The starting design is a 120-residue nanobody that sits against a helix and neighbouring loops of a DUF4160 domain-containing protein from the Agrobacterium tumefaciens complex.

Target sequence: MVALLRQHGMRFVIYTADHEPPHAHVYGEGEARIDLVSLGVLTQGGMSDRDVRRAVAVIEENRMLFVQTWRQYHG

Starting binder sequence: QVQLQESGGGLVQPGGSLRLSCTASESSDSIREVGWYRQISGKERELVARILRISGITDYSDSVKGRFTITRDNTKNTVYLQMNSLKRGDTAVYYCNAFILEGDSDEDIWGQGTQVTVSS

Predicted complex (target, then binder):
């Protein structure tokens, strides 16, 4: 896995062995998987809606970093 | 402080169209998302549509996909919700929301709401 960022008490991670679509994993008071193209929430387990909104904002602001990291490991 | 003003609600027959407007009192880089929520009588407020500030990416609830379109005009600090093919189940108070994220803090700013009534 590659840990890209830590913000708002959450860790933002890309796994080097993972499946399409391009997505990030976010870990905090629960977990979420967020699509890097649509910025939609793929899964949300135990993470508050507010933390998900924070996570989407962080990924959007840093979208180039997340997408480039995904492509580095997944092509 | 950012304030939101909604307009465009009203009474319309099933199959009709309305366009809601939400104007922010000022622009701000801290506004990360603008969206429309609705509250159907007796239910909790639910997301209808949102648009992200940086990317302009939109997201819609399943119940409105293909019928509603969210757009923005940054020169007017205004976000629009075009509502087509309205159904009686779309009857609700529609609220504009701005999600503000600055540093480690966040805040929701809400408008006062505008009534949409779909009835024959």
């Amino acid at each position: 896995m590659v840990a890209l960022l830590r913000q708002h008490g959450m860790r933002f991670v890309i796994y080097t062995a993972d499946h399409e679509p391009p997505h990030a994993h976010v870990y905090g008071e629960g977990e979420a998987r967020i699509d890097l193209v649509s910025l939609g929430v793929l899964t949300q387990g135990g993470m508050s809606d507010r933390d998900v909104r924070r996570a989407v904002a962080v990924i959007e602001e840093n979208r180039m970093l997340f997408v480039q990291t995904w492509r580095q490991y997944h092509g | 402080q950012v304030q939101l003003q909604e307009s465009g609600g009203g009474l319309v027959q099933p199959g009709g169209s309305l366009r809601l407007s939400c104007t922010a009192s000022e622009s701000s880089d801290s506004i990360r998302e603008v969206g429309w929520y609705r509250q159907i009588s007796g239910k909790e407020r639910e997301l209808v549509a949102r648009i992200l500030r940086i990317s302009g990416i939109t997201d819609y609830s399943d119940s409105v996909k293909g019928r509603f379109t969210i757009t923005r005009d940054n020169t007017k600090n205004t976000v629009y919700l075009q509502m087509n093919s309205l159904k009686r189940g779309d009857t609700a108070v529609y609220y504009c929301n701005a999600f503000i994220l600055e540093g480690d803090s966040d805040e929701d700013i809400w408008g006062q709401g505008t009534q949409v009534t779909v009835s024959s």

Residues are numbered sequentially along each chain, without an antibody numbering scheme. The structures and all effects on binding are computational predictions, not measurements.

The binder's CDR3 lies over R50, R53 and R54 of the target helix and reaches H8 in a target loop. CDR1 meets the target's R53, A57 and E61, while CDR2 covers its V56, E60 and E61 and the loop residues S38 and L39. Every mutation below is in the binder, and each mutant is compared with the parent sequence, the best design up to that point.

## Mutant 1: I57D, L101T, D104Q

With I57D, L101T and D104Q, the target is predicted to be held far more weakly. In the parent, I57 of CDR2 rests on the target's S38 and L39. In CDR3, L101 lies against the target's H8 and R54, and D104 only grazes H8. The mutant has no reliable pose. Making two greasy contacts polar is a plausible cause, though the mutations cannot be separated.

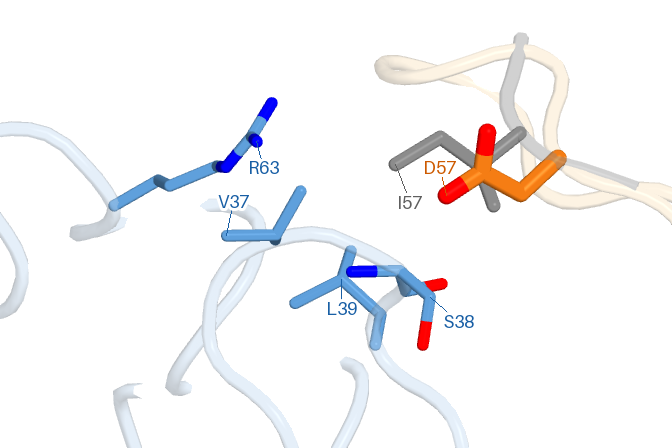
I57D beside target V37, S38, L39 and R63, with the old side chain in gray, the new one in orange and target residues in blue. These views use one predicted model apiece and draw its polar contacts as dashes; the text goes by what most predictions agree on, which may be fewer bonds.

## Mutant 2: I54L

The I54L change seems to do little to predicted binding. Both isomers at this CDR2 position lie against the target's E60 and E61 and keep a backbone hydrogen bond to E60. The site apparently accepts either branching pattern. The parent keeps I54.

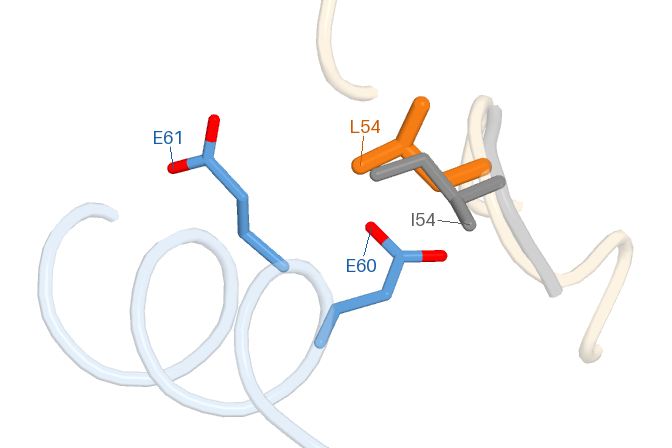
I54L beside target E60 and E61.

## Mutant 3: L101M

L101M moves predicted binding upward. Methionine keeps leucine's contacts with the target's H8 and R54 and adds A57, probably because its longer, flexible chain reaches further along the helix. The binder's R32 also settles against target E61, and its D106 shifts its packing from target R50 to R54. L101M enters the parent sequence.

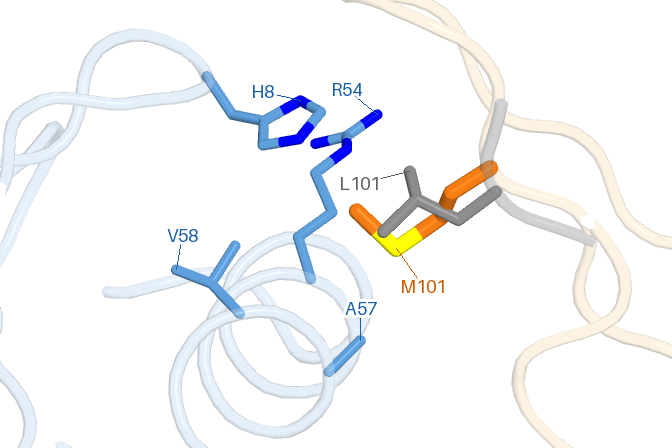
L101M among target H8, R54, A57 and V58.

## Mutant 4: E33I, R53I

For E33I with R53I, computed affinity is much higher than the parent's. In CDR1, E33 forms a salt bridge with the target's R53, and I33 packs against that arginine instead. The binder's own position 53, in CDR2, only brushes target E60 before and after. The binder's R50 gains a hydrogen bond to the backbone of target L39.

An arginine's stem is hydrocarbon, so a greasy neighbour may suit it well, especially as the binder's D108 already pairs with this one's charge. Neither mutation can be credited alone, and both are carried forward.

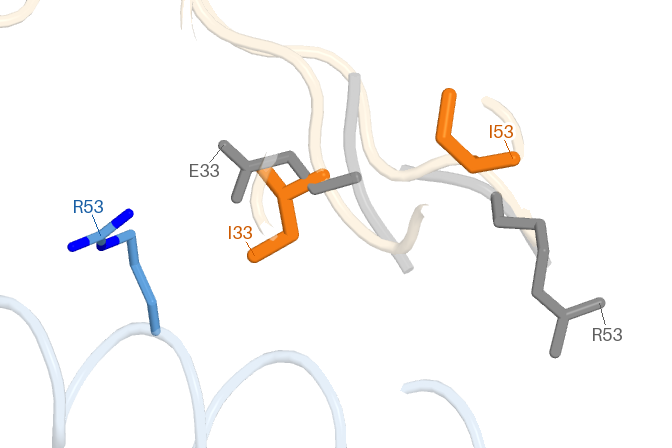
Binder mutations E33I and R53I, with the target's R53.

## Mutant 5: R50Y, F99E

In the mutant with R50Y and F99E, predicted recognition of the target is far poorer. The parent's R50, in CDR2, hydrogen-bonds to the backbone of target L39, and F99, in CDR3, lies against the target's R50, R53 and R54. No dependable pose emerges. Glutamate complements arginine in charge, but it lacks the ring's broad packing surface, and tyrosine may not reproduce the backbone bond.

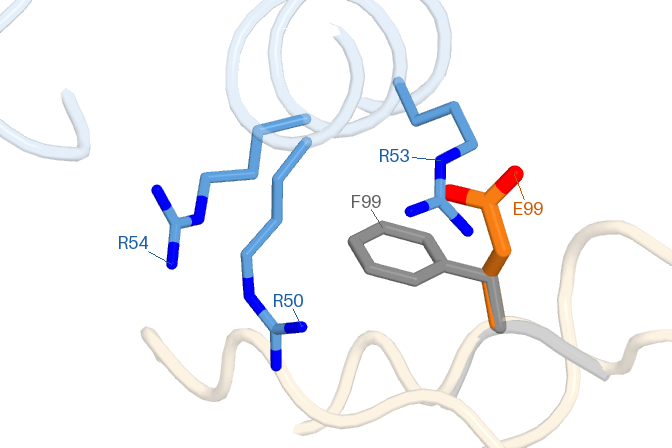
F99E laid onto the parent's pose, with target R50, R53 and R54.

## Mutant 6: G56K, N97Y, F99E

G56K, N97Y and F99E render the binder much less potent at binding in the prediction. The parent's G56 (CDR2) and N97 (CDR3) are only marginally in contact with the target's E60 and R53, respectively. The mutant cannot be placed with confidence. Loss of the F99 ring is again a suspect, though the two bulkier side chains could also crowd the interface.

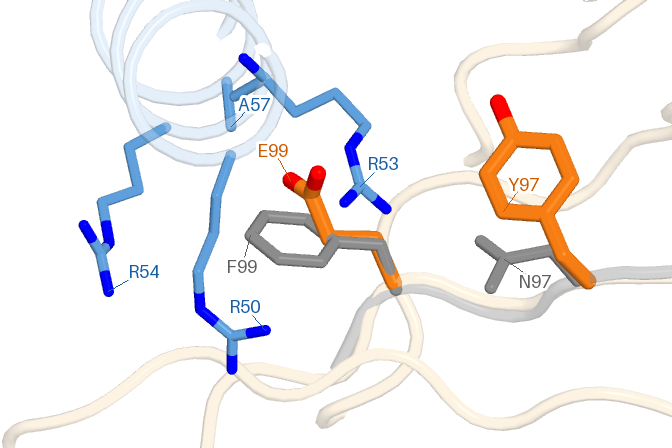
F99E and N97Y laid onto the parent's pose, with target R50, R53, R54 and A57.

## Mutant 7: D29S, L52F, I54L

Should D29S, L52F and I54L be adopted, a far weaker hold on the target is expected. Position 29, in CDR1, makes no steady contact either way. In CDR2, F52 touches the target's L39, V56 and E60 as leucine does, and L54 keeps the backbone bond to E60 while also touching E61. The binder's R50 loses its bond to target L39. Since I54L alone is neutral in an earlier parent, the larger ring at 52 is the likeliest cause, perhaps by nudging the loop aside.

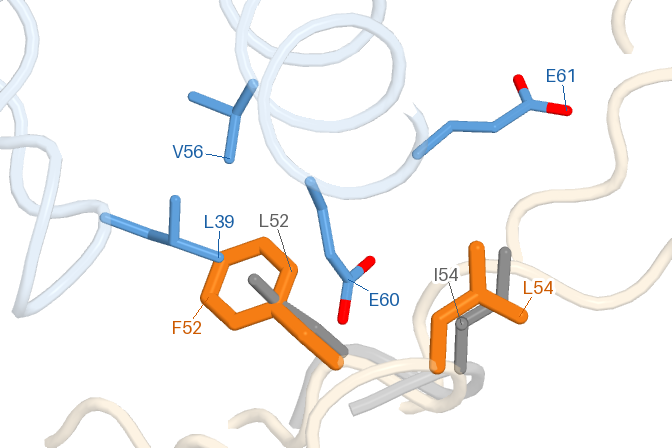
L52F and I54L with target L39, V56, E60 and E61.

## Mutant 8: R32F, N97G

The combination of R32F and N97G seems to hurt predicted binding badly. The parent's R32, in CDR1, lies along the target's A57 and E61, hydrogen-bonds to the A57 backbone and forms a salt bridge with E61. Phenylalanine can supply neither polar interaction, and the mutant's pose is uncertain. N97 hardly reaches target R53, but glycine there might loosen the base of CDR3.

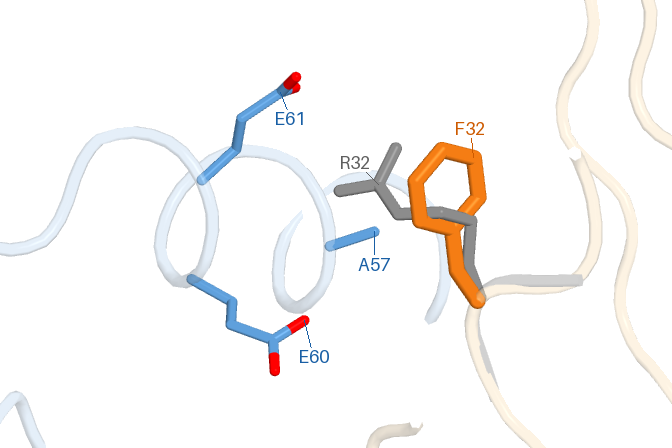
R32F laid onto the parent's pose, with target A57, E60 and E61.

## Mutant 9: R32Q, I53M

R32Q with I53M sends predicted binding sharply downward. The binder's Q32 still touches target A57 but loses the backbone hydrogen bond and all contact with E61. M53, like isoleucine, only skims target E60. The lost contacts suggest that a shorter, neutral side chain cannot stand in for arginine at 32.

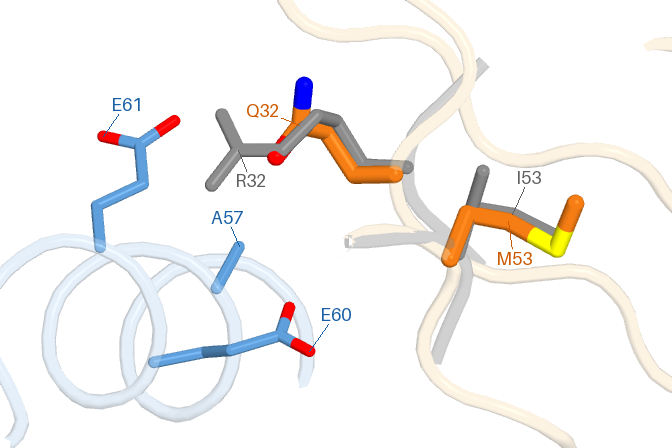
R32Q and I53M near target A57, E60 and E61.

## Mutant 10: I53G, S55T, D104S

With I53G, S55T and D104S, modelled affinity is higher than the parent's. In CDR2, T55 retains serine's packing on target E60 and both its backbone and side-chain hydrogen bonds to that residue. The binder's positions 53 and 104 stay at the fringes of target E60 and H8, respectively. These unchanged contacts do not explain the gain. All three mutations join the parent sequence.

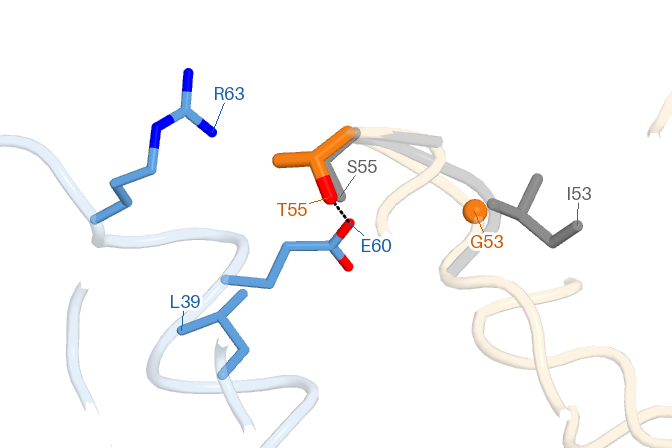
S55T and I53G near target L39, E60 and R63.

## Mutant 11: D108G

In the D108G mutant, recognition of the target is predicted to be much poorer. D108, in CDR3, forms salt bridges with the target's R50 and R53, and with glycine no reliable pose is found. This single mutation shows that the position matters, most likely because its carboxylate anchors the two arginines. Added loop flexibility may contribute.

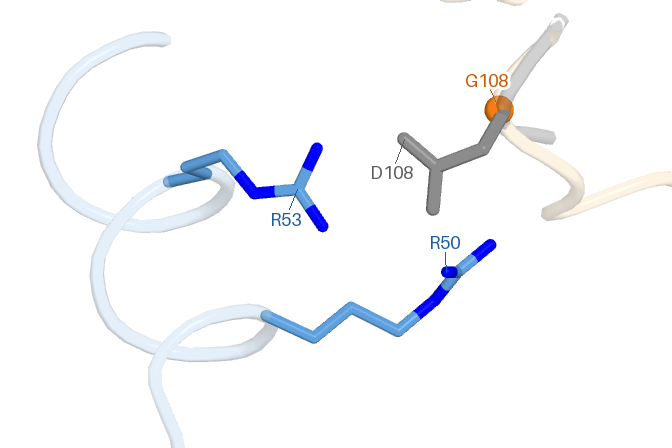
D108G laid onto the parent's pose, with target R50 and R53.

## Mutant 12: R32Q, G53M, D106S

R32Q, G53M and D106S leave the binder a far weaker predicted partner. The parent's D106, in CDR3, forms salt bridges with target R50 and R54 and a backbone hydrogen bond to R50, whereas G53 scarcely meets target E60. The mutant has no trustworthy pose. With the binder's R32 gone too, charge pairs are removed at both ends of the helix, and either loss could be responsible.

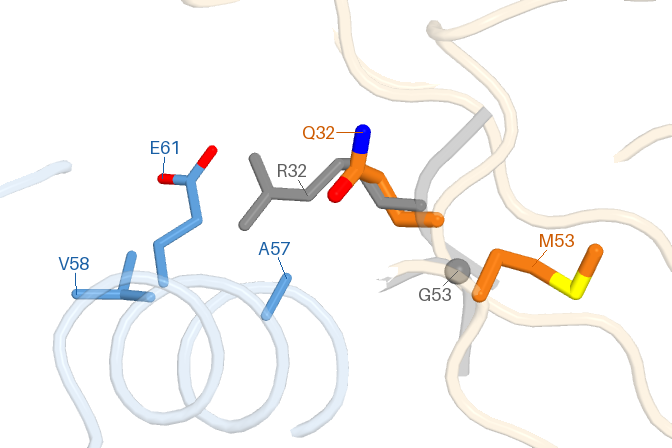
R32Q and G53M, with target A57, V58 and E61.

## Mutant 13: R32Y, I33L, F99D

If R32Y, I33L and F99D are introduced, the target is expected to be held far more loosely. They remove the charge that pairs with target E61, reshape the side chain resting on target R53, and replace the ring against the target's arginines with a short acid. The pose is unresolved, so little can be said about the conservative I33L.

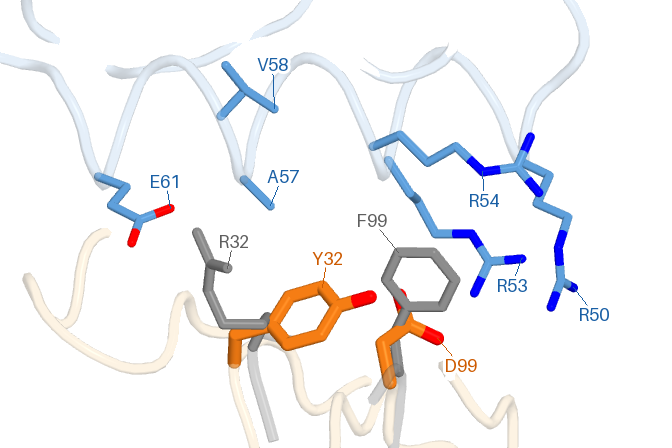
R32Y and F99D laid onto the parent's pose, with target R50, R53, R54, A57, V58 and E61.

## Mutant 14: R32I, I54T

R32I with I54T appears to do considerable harm to predicted binding. Of the arginine's contacts, I32 keeps only the packing on target A57. T54 keeps the backbone bond to target E60 but no longer packs against E60 or E61, and the binder's F99 loses touch with target R50. Both mutations uncover E61, which may account for the drop.

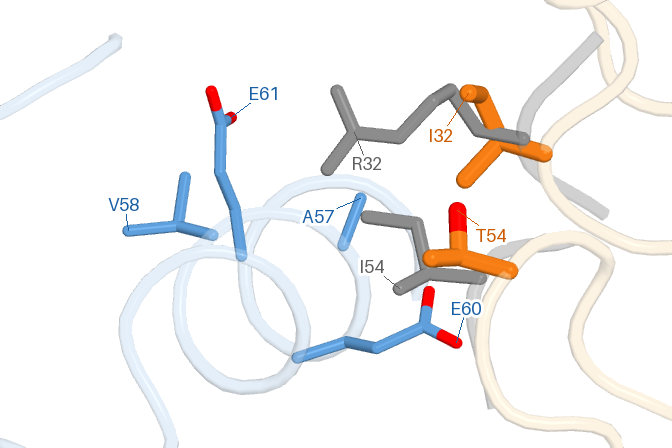
R32I and I54T with target A57, V58, E60 and E61.

## Mutant 15: T55K, G103Q

For T55K with G103Q, the predicted direction is steeply downward. The parent's T55 hydrogen-bonds closely to target E60, while G103, in CDR3, just grazes target H8. No confident placement results. Lysine suits glutamate in charge but is probably too long to replace the hydroxyl, and losing glycine could also distort CDR3.

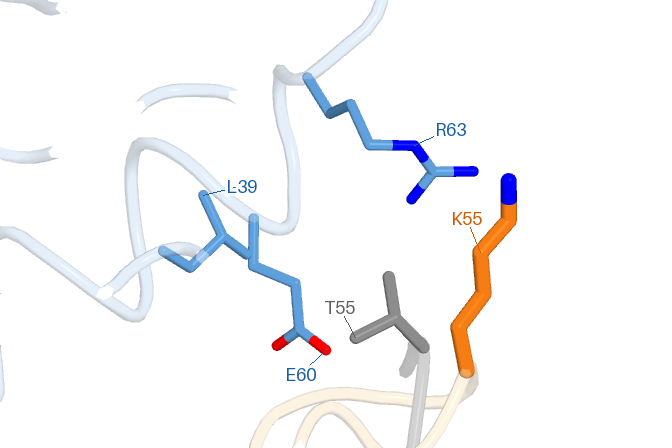
T55K laid onto the parent's pose, with target L39, E60 and R63.

## Mutant 16: G53I, F99E

With G53I and F99E, computed affinity is far below the parent's, and the pose is uncertain. The binder's position 53 has little contact with target E60 and holds isoleucine in an earlier parent. Suspicion therefore falls mainly on F99E, which takes the ring away from the target's R50, R53 and R54.

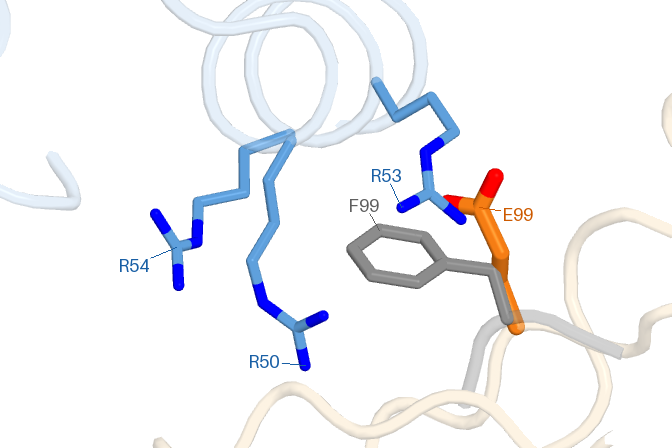
F99E laid onto the parent's pose, with target R50, R53 and R54.

## Mutant 17: L52A

In the L52A mutant, modelled recognition of the target is far poorer. Alanine still touches target E60 but loses L39 and V56. The interface rearranges: the binder's I33 reaches target V56, its Y37 hydrogen-bonds to target R53, and its I57 meets target R63. Meanwhile the binder's F99 leaves target R50, and its M101 leaves target R54 and A57. Leucine apparently fills a hydrophobic spot that also keeps CDR3 seated.

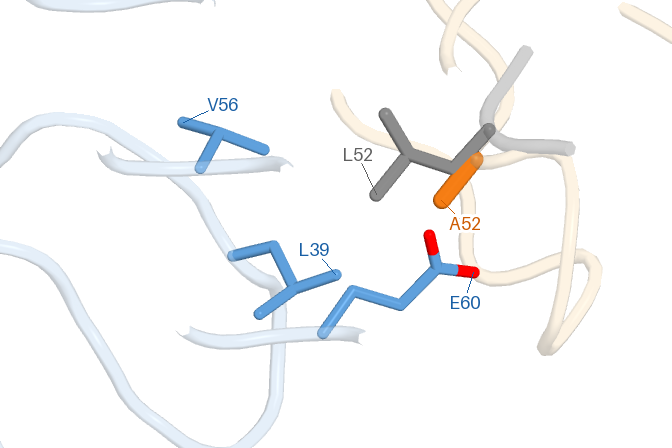
L52A with target L39, V56 and E60.

## The resulting design

The best design is mutant 10, which differs from the start by E33I, R53G, S55T, L101M and D104S. Its interface is confidently modelled, and it is predicted to bind far better than the starting design.

Final binder sequence: QVQLQESGGGLVQPGGSLRLSCTASESSDSIRIVGWYRQISGKERELVARILGITGITDYSDSVKGRFTITRDNTKNTVYLQMNSLKRGDTAVYYCNAFIMEGSSDEDIWGQGTQVTVSS

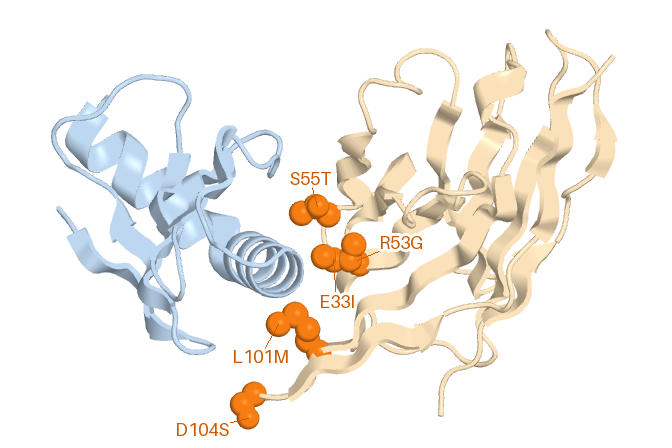
The final complex, with the target in pale blue, the binder in pale orange and side chains that differ from the start as orange spheres.

## What the target wants

Around the target's R50, R53 and R54, the predictions favor a binder that combines charge with packing: acids at 106 and 108, phenylalanine at 99, isoleucine at 33, and methionine at 101 reaching across to target H8 and A57. Single mutations support D108 and M101, while evidence for the others comes from combinations.

Further along the helix, they favor arginine at binder position 32 for the target's A57 and E61, isoleucine or leucine at 54, and a small hydroxyl side chain at 55 for target E60. The patch at target L39 and V56 appears to need a leucine-sized residue at binder position 52, flanked by the binder's I57 and the backbone bond from its R50.

The predictions argue against shrinking L52 or removing the D108 acid and, less directly, against enlarging L52, replacing R32 or making position 99 acidic. Every mutant with either of those last two changes fares far worse, though always alongside other mutations. Opposite charge alone appears to be a poor substitute for a side chain that already fits.